Side-chain changes in an antibody Fv against a Methylobacterium DUF4926 protein

A tryptophan on a strand, with several acidic side chains nearby, was the most distinctive residue of this site on the DUF4926 domain-containing protein from Methylobacterium. All structures and binding changes here were computed, not measured.

Target sequence: MPTTFVLAPDAPLAIRELDTARLLLEVTDDEGREVPAGSVGTVVGVWNQGEAYEVEFVTPFQALATVESGQLVRVSEATP

Starting Fv: VH: EVQLVESGGGVVQPGRSLRLSCAASGFPFKKKKMHWVRQAPGKGPEWVAVISKNGRETHSADSVKGRFTISRDNSFNTLYLQMNSLGPEDTAVYYCARLVIYRLFVPSSKDDFFWGQGTLVTVSS VL: QSVLTQPPSVSGAPGQRVTISCTGSSSNMGEYSYVHWYQQLPGRAPKLLIFDNDERASGVPDRFSGSKSGTSASLAITGLQTEDEAYYYCQSKEIGSPALVFGGGTKVTVL

The predicted pose of the binder on its target:
């Protein structure tokens, strides 16, 4: 089998501002509410070349949270 | 009521260090990103640094990178700026600020924008 | 130089309208960016005037309004009054970075 690039889940896919990303784990938003694992949001800020991200959610509720790089993945396909 | 009170400013010689503090009250400090912004005499404001809620992530302006360090102590609701290798170009009023910078679809609130009164740092020989 | 470009001064007689431009680039004043405006009286800290392009802060009279189009934003003051004589600054954020950017300020003079 030739070397395949098995996507390490958080491998160095650059997540950039305005990318869509999915939470791997529940996170606490800026207001203390829990945003569930699997929630999809928009990256609105990038810390230290991707050590962490500011992610804005509209569902399940309007929220803004700081999410560490190991806690989200970029959504690589457009949703319908 | 929201209060941000800066302290630690003063007159220092070039090459010296100074540490600024900002005491915060009236809001959940540990849940908010915090900034330092400075304003040199006769000039517009210049952003200096920002720190994440838990203090793990920081970012500084190129003009101060490597010399200034922002930090916070969420147990005492205090923001800090350690300023090393000060030069005359660092002379300014330094403001502690809570400013919203990361909104796209969610509207901000007027309560997301607060500045302290500032503390003056003068670097002169 | 400041990252956002503002005229250094504008002037008007009492009762007139003045506008202050704030021009940036696609990286700090583009489609997904918001501009905020501050008023600064002499010897005072900046005070929020307009946020999210066009929302007035608490206690700000209706004669202040903001707008944004393309990579440029505008603050308008109608019915100019002597207490409006101050410095005005715009502020936005650099895309891809947590950095804030400010305008160099505009002095409004009431004639």
């Amino acid at each position: 089998m030739p070397t395949t690039f098995v996507l390490a889940p958080d491998a160095p896919l650059a997540i950039r501002e305005l990318d869509t990303a999915r939470l791997l784990l529940e996170v606490t938003d800026d207001e203390g509410r829990e945003v569930p694992a699997g929630s999809v949001g928009t990256v609105v800020g990038v810390w230290n070349q991707g050590e962490a991200y500011e992610v804005e959610f509209v569902t399940p509720f309007q929220a803004l949270a700081t999410v560490e790089s190991g806690q989200l993945v970029r959504v690589s396909e457009a949703t319908p | 009521e929201v209060q941000l009170v800066e302290s630690g400013g003063g007159v220092v010689q070039p090459g010296r260090s100074l540490r600024l503090s900002c005491a915060a009250s009236g809001f959940p400090f540990k849940k908010k990103k915090m900034h330092w912004v400075r304003q040199a005499p006769g000039k517009g404001p210049e952003w200096v640094a920002v720190i994440s809620k838990n203090g793990r992530e920081t970012h500084s302006a190129d003009s101060v990178k490597g010399r200034f360090t922002i930090s916070r102590d969420n147990s005492f609701n205090t923001l800090y700026l350690q300023m090393n290798s000060l030069g005359p170009e660092d002379t300014a009023v330094y403001y502690c600020a809570r400013l919203v910078i990361y909104r796209l679809f969610v509207p901000s609130s007027k309560d997301d924008f607060f500045w302290g009164q500032g503390t003056l740092v003068t670097v002169s020989s | 130089q400041s990252v956002l470009t503002q005229p250094p001064s504008v002037s008007g007689a009492p009762g007139q309208r003045v506008t202050i431009s704030c021009t940036g680039s696609s990286s700090n004043m583009g489609e997904y960016s918001y501009v905020h405006w501050y008023q600064q009286l002499p010897g005072r800290a900046p005070k929020l005037l307009i946020f999210d392009n066009d929302e007035r802060a608490s206690g700000v009279p209706d004669r202040f309004s903001g707008s944004k189009s393309g990579t440029s934003a505008s603050l308008a003051i109608t019915g100019l009054q002597t207490e409006d004589e101050a410095y005005y600054y715009c502020q936005s954020k650099e895309i891809g970075s947590p950095a804030l950017v400010f305008g160099g300020g505009t002095k409004v003079t009431v004639l």

Binder residues are labelled heavy or light and numbered sequentially along each chain, not by an antibody scheme; unlabelled residues are the target's. At the start, that tryptophan, Trp47, lay against CDR-H1, CDR-H2 and CDR-L3, while the CDR-H3 backbone hydrogen-bonded to Glu56. Each mutant was built on the running best and compared with it, and only improvements were carried forward.

1. Heavy L104P and F105W changed two CDR-H3 residues whose backbones bonded to Glu56. The leucine had rested on Val44, and the phenylalanine on Glu56 and Val58. The predicted verdict was a loss. The complex could not be placed reliably, so no contacts explained it. Proline lacks an amide hydrogen and may have disturbed the backbone pairing, but the larger tryptophan could also have contributed.

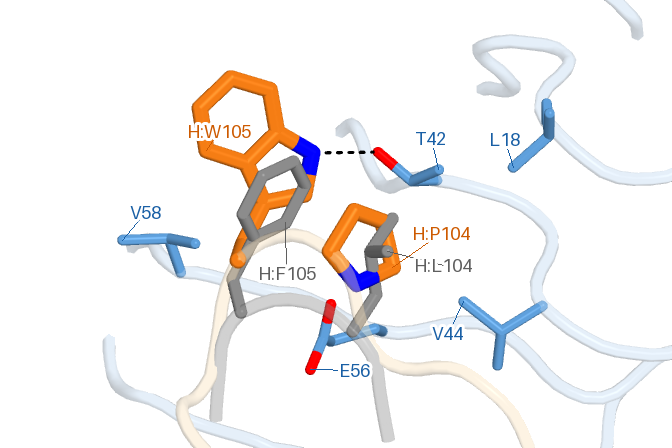
Heavy L104P and F105W, with old side chains gray, new ones orange, and target residues including Val44, Glu56 and Val58 blue. Dashes in these pictures mark polar contacts in a single prediction; some don't hold up in repeat predictions, and the text doesn't count them.

2. Light P98V replaced a CDR-L3 proline that lay against Trp47. Predicted binding was greatly improved, and this became the running best. Valine touched Gly45 as well as Trp47. Heavy His59 also reached Trp47, and heavy Lys53 bonded to the backbone of Thr28 and Asp29, although CDR-H3 lost packing at Val44 and Gly45. Removing the proline's constraint while staying small and nonpolar probably let the Fv settle differently.

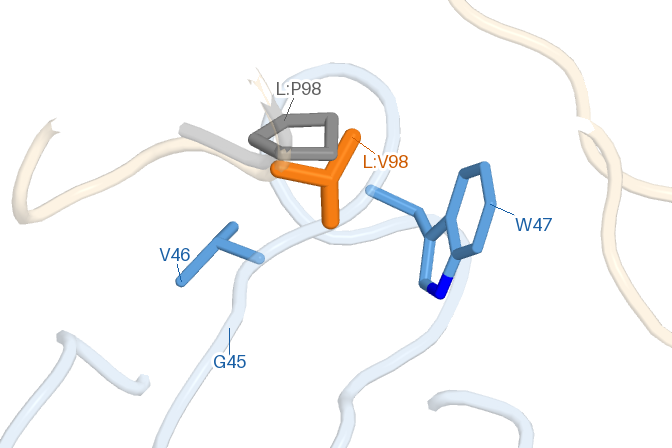
Light P98V beside target Gly45, Val46 and Trp47.

3. Heavy K32F and light S97N altered a CDR-H1 lysine paired with Glu31 and a CDR-L3 serine bonded backbone to backbone with Val46. The mutant was expected to bind about as well as the running best. Phenylalanine found no stable partner, and asparagine only grazed Glu17, Gly45 and Val46, suggesting that neither original interaction was essential.

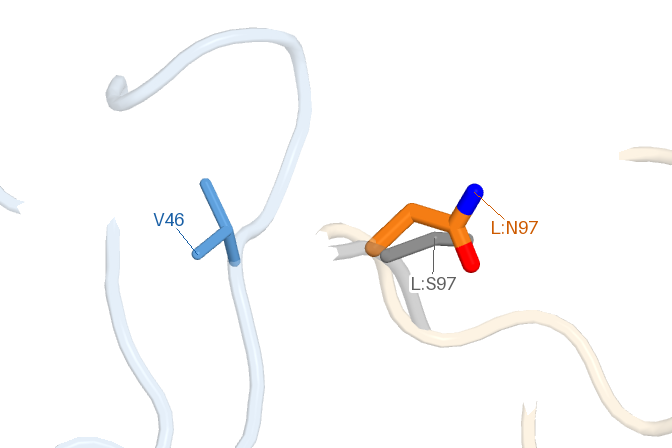
Light S97N beside target Val46.

4. Heavy Y102F removed the hydroxyl from a CDR-H3 tyrosine resting on Glu54. It was modelled as preserving affinity and was not kept. The ring contacted Val44 and Gly45 as well as Glu54, while heavy Arg103 left Leu64. The extra nonpolar contact apparently brought no net benefit.

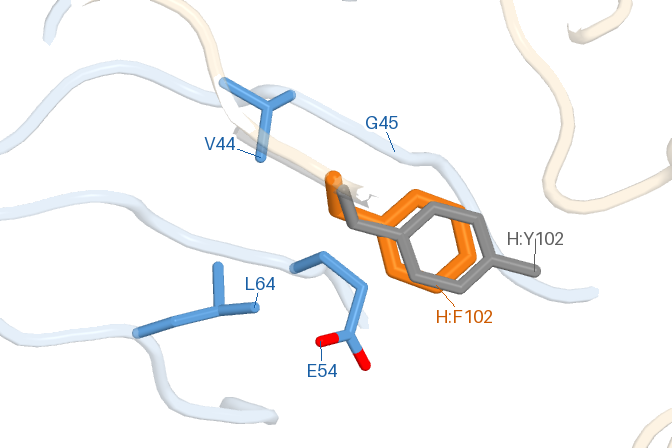
Heavy Y102F among target Val44, Gly45, Glu54 and Leu64.

5. Heavy L104T changed a leucine whose one steady contact was now its backbone bond to Glu56. With threonine introduced, predicted affinity fell. It kept that bond, added another to Glu56 and touched Val44, while heavy Arg103 lost Leu64. These contacts did not readily explain the drop; a polar, beta-branched residue may have suited the loop less well.

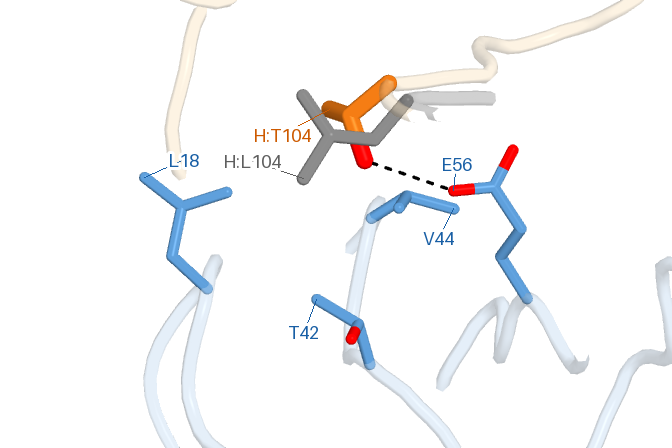
Heavy L104T near target Leu18, Thr42, Val44 and Glu56.

6. Heavy S52F and light Y32F replaced a CDR-H2 serine against Trp47 and a CDR-L1 tyrosine against Leu18. The computed verdict was a large loss. Heavy Phe52 touched Trp47 and Thr66, and light Phe32 stayed on Leu18. Crowding beside the tryptophan seemed a likelier cause than the missing tyrosine hydroxyl, though the mutations were not separated.

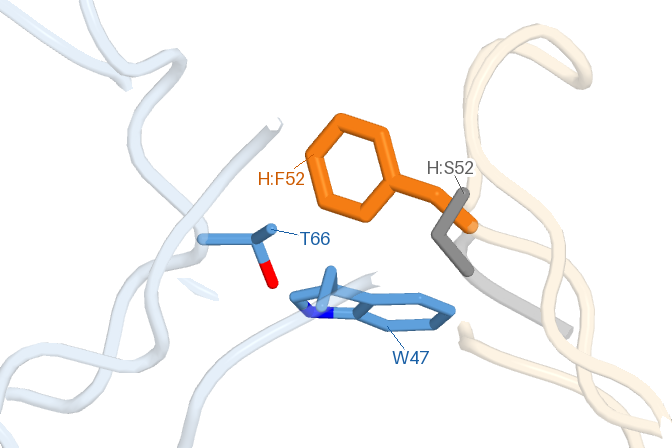
Heavy S52F beside target Trp47 and Thr66.

7. Heavy E57L changed a CDR-H2 glutamate that lay on Trp47 and Ala52, hydrogen-bonded to Asn48 and sat close to Glu51. Modelled binding improved, making this the running best. Leucine gave up the hydrogen bond but packed against Trp47, Glu51 and Ala52, and heavy Arg103 gained a salt bridge to Glu56. The likely benefit was relief of repulsion between two carboxylates, with the tryptophan still covered.

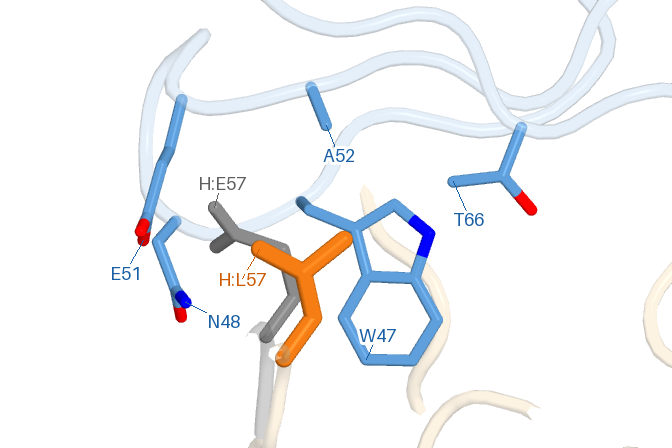
Heavy E57L near target Trp47, Asn48, Glu51 and Ala52.

8. Light S97F put an aromatic ring on the residue whose backbone paired with Val46. The mutant was predicted to bind far more loosely than the running best. Phenylalanine only brushed Glu17 and Val46, the backbone bond disappeared, and heavy His59 lost its bond to Asn48. Asparagine had also lost the backbone bond without an evident penalty, so the ring's bulk was the more plausible problem.

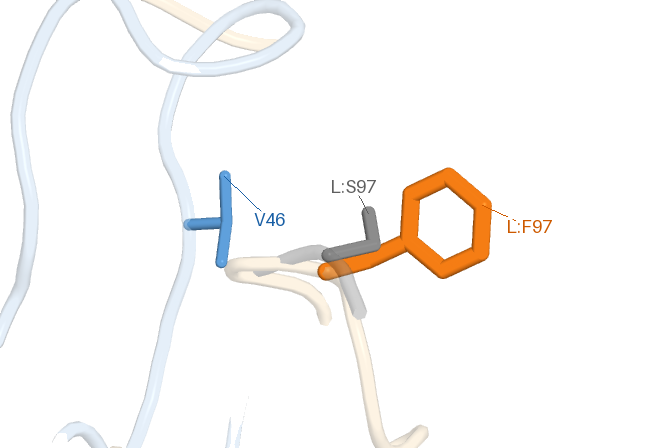
Light S97F beside target Val46.

9. Heavy K31Y and Y102F changed a CDR-H1 lysine that hardly reached Asp30 and Glu31, and the CDR-H3 tyrosine, now on Val44. The pair was modelled as enhancing affinity, and both entered the running best. Heavy Tyr31 lay across Thr28, Asp30, Glu31 and Gly32, while heavy Phe102 stayed on Val44. Salt bridges from heavy Lys53 and heavy Arg103 were lost. The new tyrosine's broad contact probably mattered more, since heavy Y102F alone had been neutral, albeit in an earlier background.

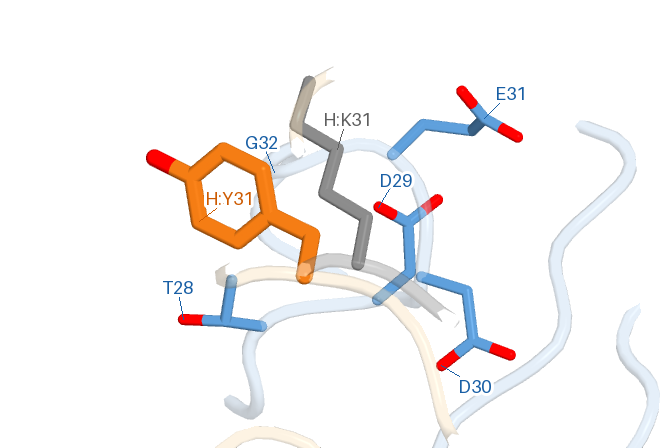
Heavy K31Y beside the target stretch from Thr28 to Gly32.

10. Heavy F105H and V106N made two CDR-H3 residues polar. Both had contacted Glu56 through packing and backbone bonds, with the phenylalanine also on Thr42 and Val58 and the valine on Gln62. The predicted verdict was neutral. Both backbone bonds survived; histidine packed less but added a hydrogen bond to Glu56, and asparagine added one to the Phe57 backbone. The new bonds may only have repaid the cost of shedding water.

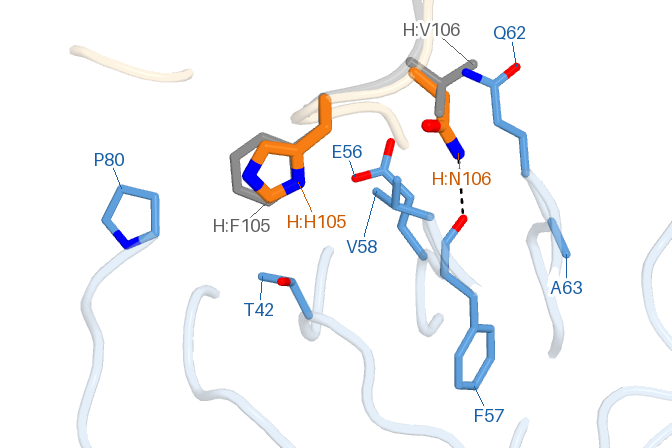
Heavy F105H and V106N near target Glu56, Phe57, Val58 and Gln62.

11. Heavy F105L removed the ring that lay on Thr42, Glu56 and Val58. Computed binding was essentially unchanged. Leucine retained just the Val58 contact and the backbone bond to Glu56, which suggested that this position did not need an aromatic side chain.

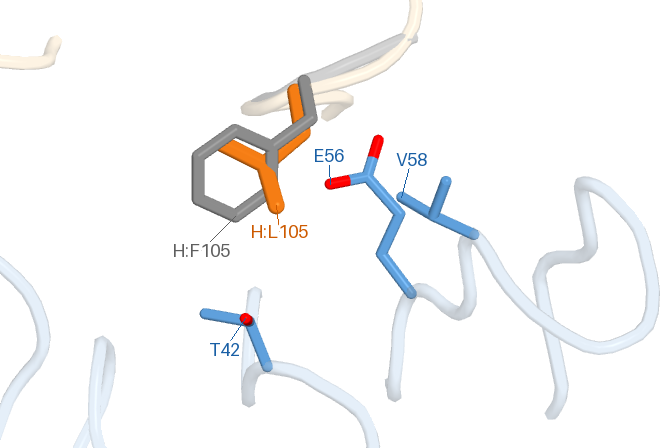
Heavy F105L near target Thr42, Glu56 and Val58.

12. Heavy K33H and F105R changed that same phenylalanine along with a CDR-H1 lysine that formed salt bridges to Asp30 and Glu54 and leaned on Trp47. The mutant was expected to bind more loosely than the running best. Histidine stayed on Trp47 and hydrogen-bonded to Glu54 and Thr66, but made neither salt bridge. Arginine kept the same contacts as the tolerated leucine, so the lysine's lost charge was the stronger suspect.

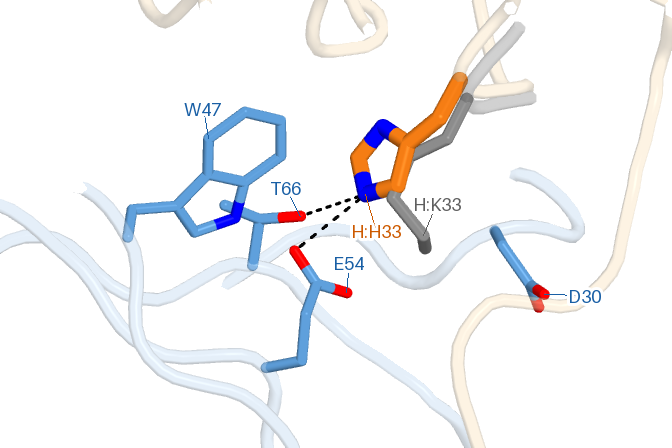
Heavy K33H among target Asp30, Trp47, Glu54 and Thr66.

13. Heavy V106L and light V98H replaced two valines, the first against Glu56 and Gln62, the second against Gly45 and Trp47. The pair was modelled as sharply lowering affinity. Leucine preserved its predecessor's contacts, whereas histidine lost Gly45. Heavy His59 also left Trp47, and heavy Thr58 lost its backbone bond to Asn48. A larger, polar residue probably unsettled the packing around the tryptophan, although neither mutation was tested alone.

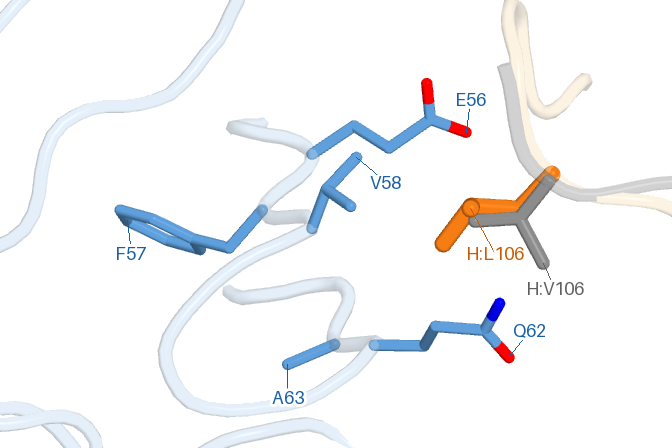
Heavy V106L near target Glu56, Val58 and Gln62.

14. Heavy K33A truncated the lysine that bridged Asp30 and Glu54 and lay along Trp47. With alanine introduced, predicted affinity fell. The position made no lasting target contact, and heavy His59 slipped off Trp47. Together with the histidine result, this suggested a need for both reach and positive charge.

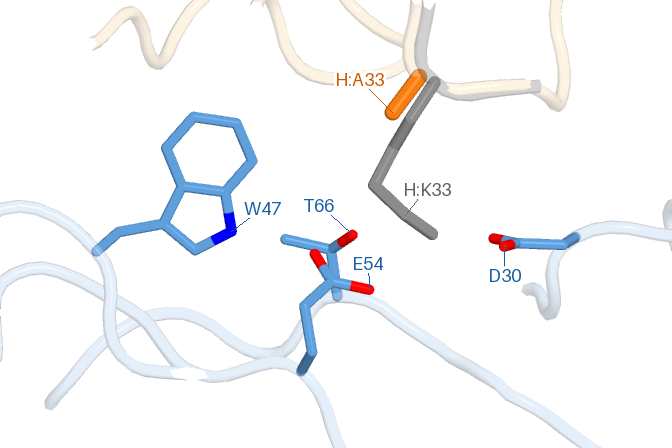
Heavy K33A among target Asp30, Trp47, Glu54 and Thr66.

15. Heavy S52N modestly enlarged the serine next to Trp47. The computed verdict was neutral. Asparagine kept the tryptophan contact and changed nothing else, consistent with room for a small polar side chain but perhaps not a phenyl ring.

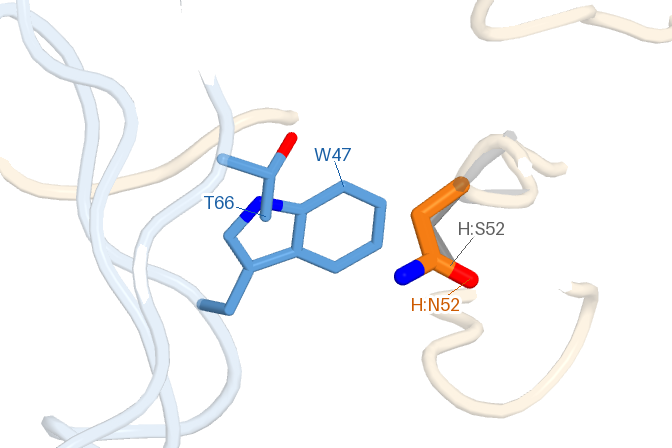
Heavy S52N beside target Trp47 and Thr66.

16. Light I95S replaced a CDR-L3 isoleucine that by now only skimmed Glu17. Predicted binding was about the same. Serine hydrogen-bonded to Glu17, but competition from water may have made that bond worth little.

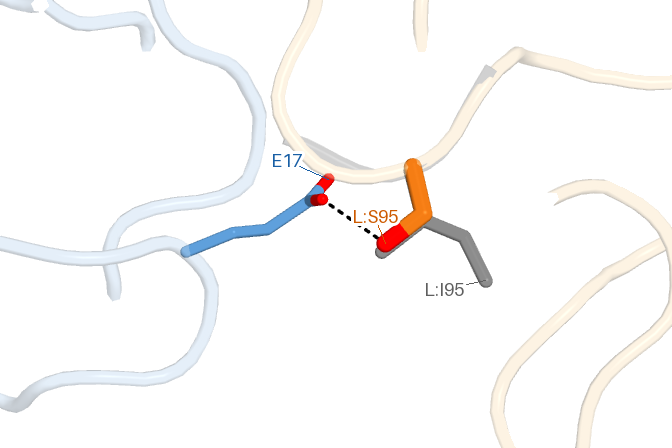
Light I95S beside target Glu17.

17. Heavy Y31Q exchanged the tyrosine spanning Thr28, Asp30, Glu31 and Gly32 for a flexible amide. The mutant was predicted to bind less tightly than the running best. Glutamine touched only Gly32, and heavy Arg103 lost Leu64. With lysine also making little contact here, a broad, flat ring seemed the better match for this stretch.

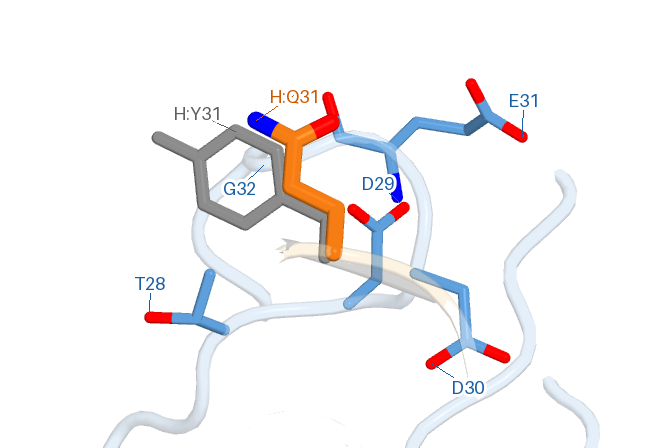
Heavy Y31Q beside the target stretch from Thr28 to Gly32.

18. Heavy L57R and F102L changed the leucine on Trp47, Glu51 and Ala52 and the phenylalanine on Val44. The pair was modelled as preserving affinity. Both positions kept their packing, and arginine added salt bridges to Glu51 and Glu68, while heavy Arg56 lost its own to Glu68. Trading one bridge for another may have limited any gain.

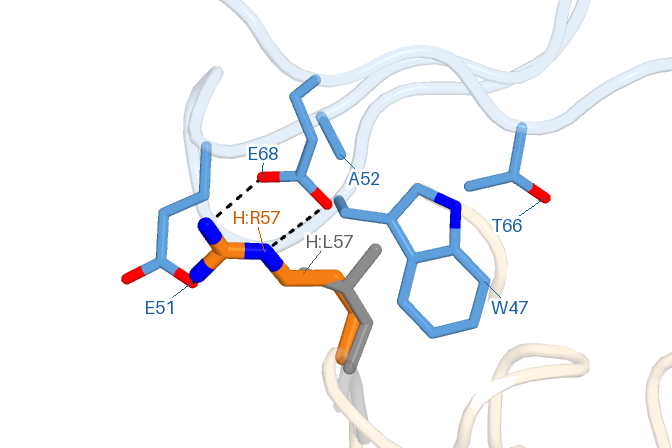
Heavy L57R near target Trp47, Glu51, Ala52 and Glu68.

The overall best was mutant 9, which carried heavy K31Y, E57L and Y102F with light P98V. It was predicted to bind far better than the starting Fv, with a confidently modelled interface.

Final Fv: VH: EVQLVESGGGVVQPGRSLRLSCAASGFPFKYKKMHWVRQAPGKGPEWVAVISKNGRLTHSADSVKGRFTISRDNSFNTLYLQMNSLGPEDTAVYYCARLVIFRLFVPSSKDDFFWGQGTLVTVSS VL: QSVLTQPPSVSGAPGQRVTISCTGSSSNMGEYSYVHWYQQLPGRAPKLLIFDNDERASGVPDRFSGSKSGTSASLAITGLQTEDEAYYYCQSKEIGSVALVFGGGTKVTVL

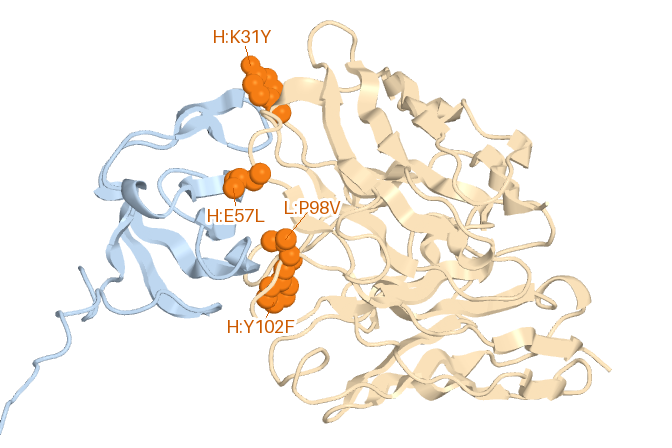
The whole final complex, with the target pale blue, the binder pale orange and side chains that differ from the start as orange spheres.

For this target, the predictions favored a close but uncrowded fit around Trp47: valine at light 98, a small residue such as serine or asparagine at heavy 52 and light 97, and no negative charge at heavy 57 beside Glu51. Leucine served there, and arginine was tolerated in a double mutant. In CDR-H1, they favored lysine at heavy 33 to reach both Asp30 and Glu54, and tyrosine at heavy 31 to cover the stretch from Thr28 to Gly32.

In CDR-H3, the favored designs kept backbone bonds from heavy 104 through 106 to Glu56. Leucine was preferred at heavy 104, while heavy 102, 105 and 106 accepted some variety. Extra hydrogen bonds or salt bridges did not reliably improve predicted binding. The predictions argued against removing heavy Lys33 or heavy Tyr31, and against threonine at heavy 104 or phenylalanine at light 97. On the weaker evidence of paired mutations, they also disfavored proline at heavy 104 and bulky rings at heavy 52 or light 98.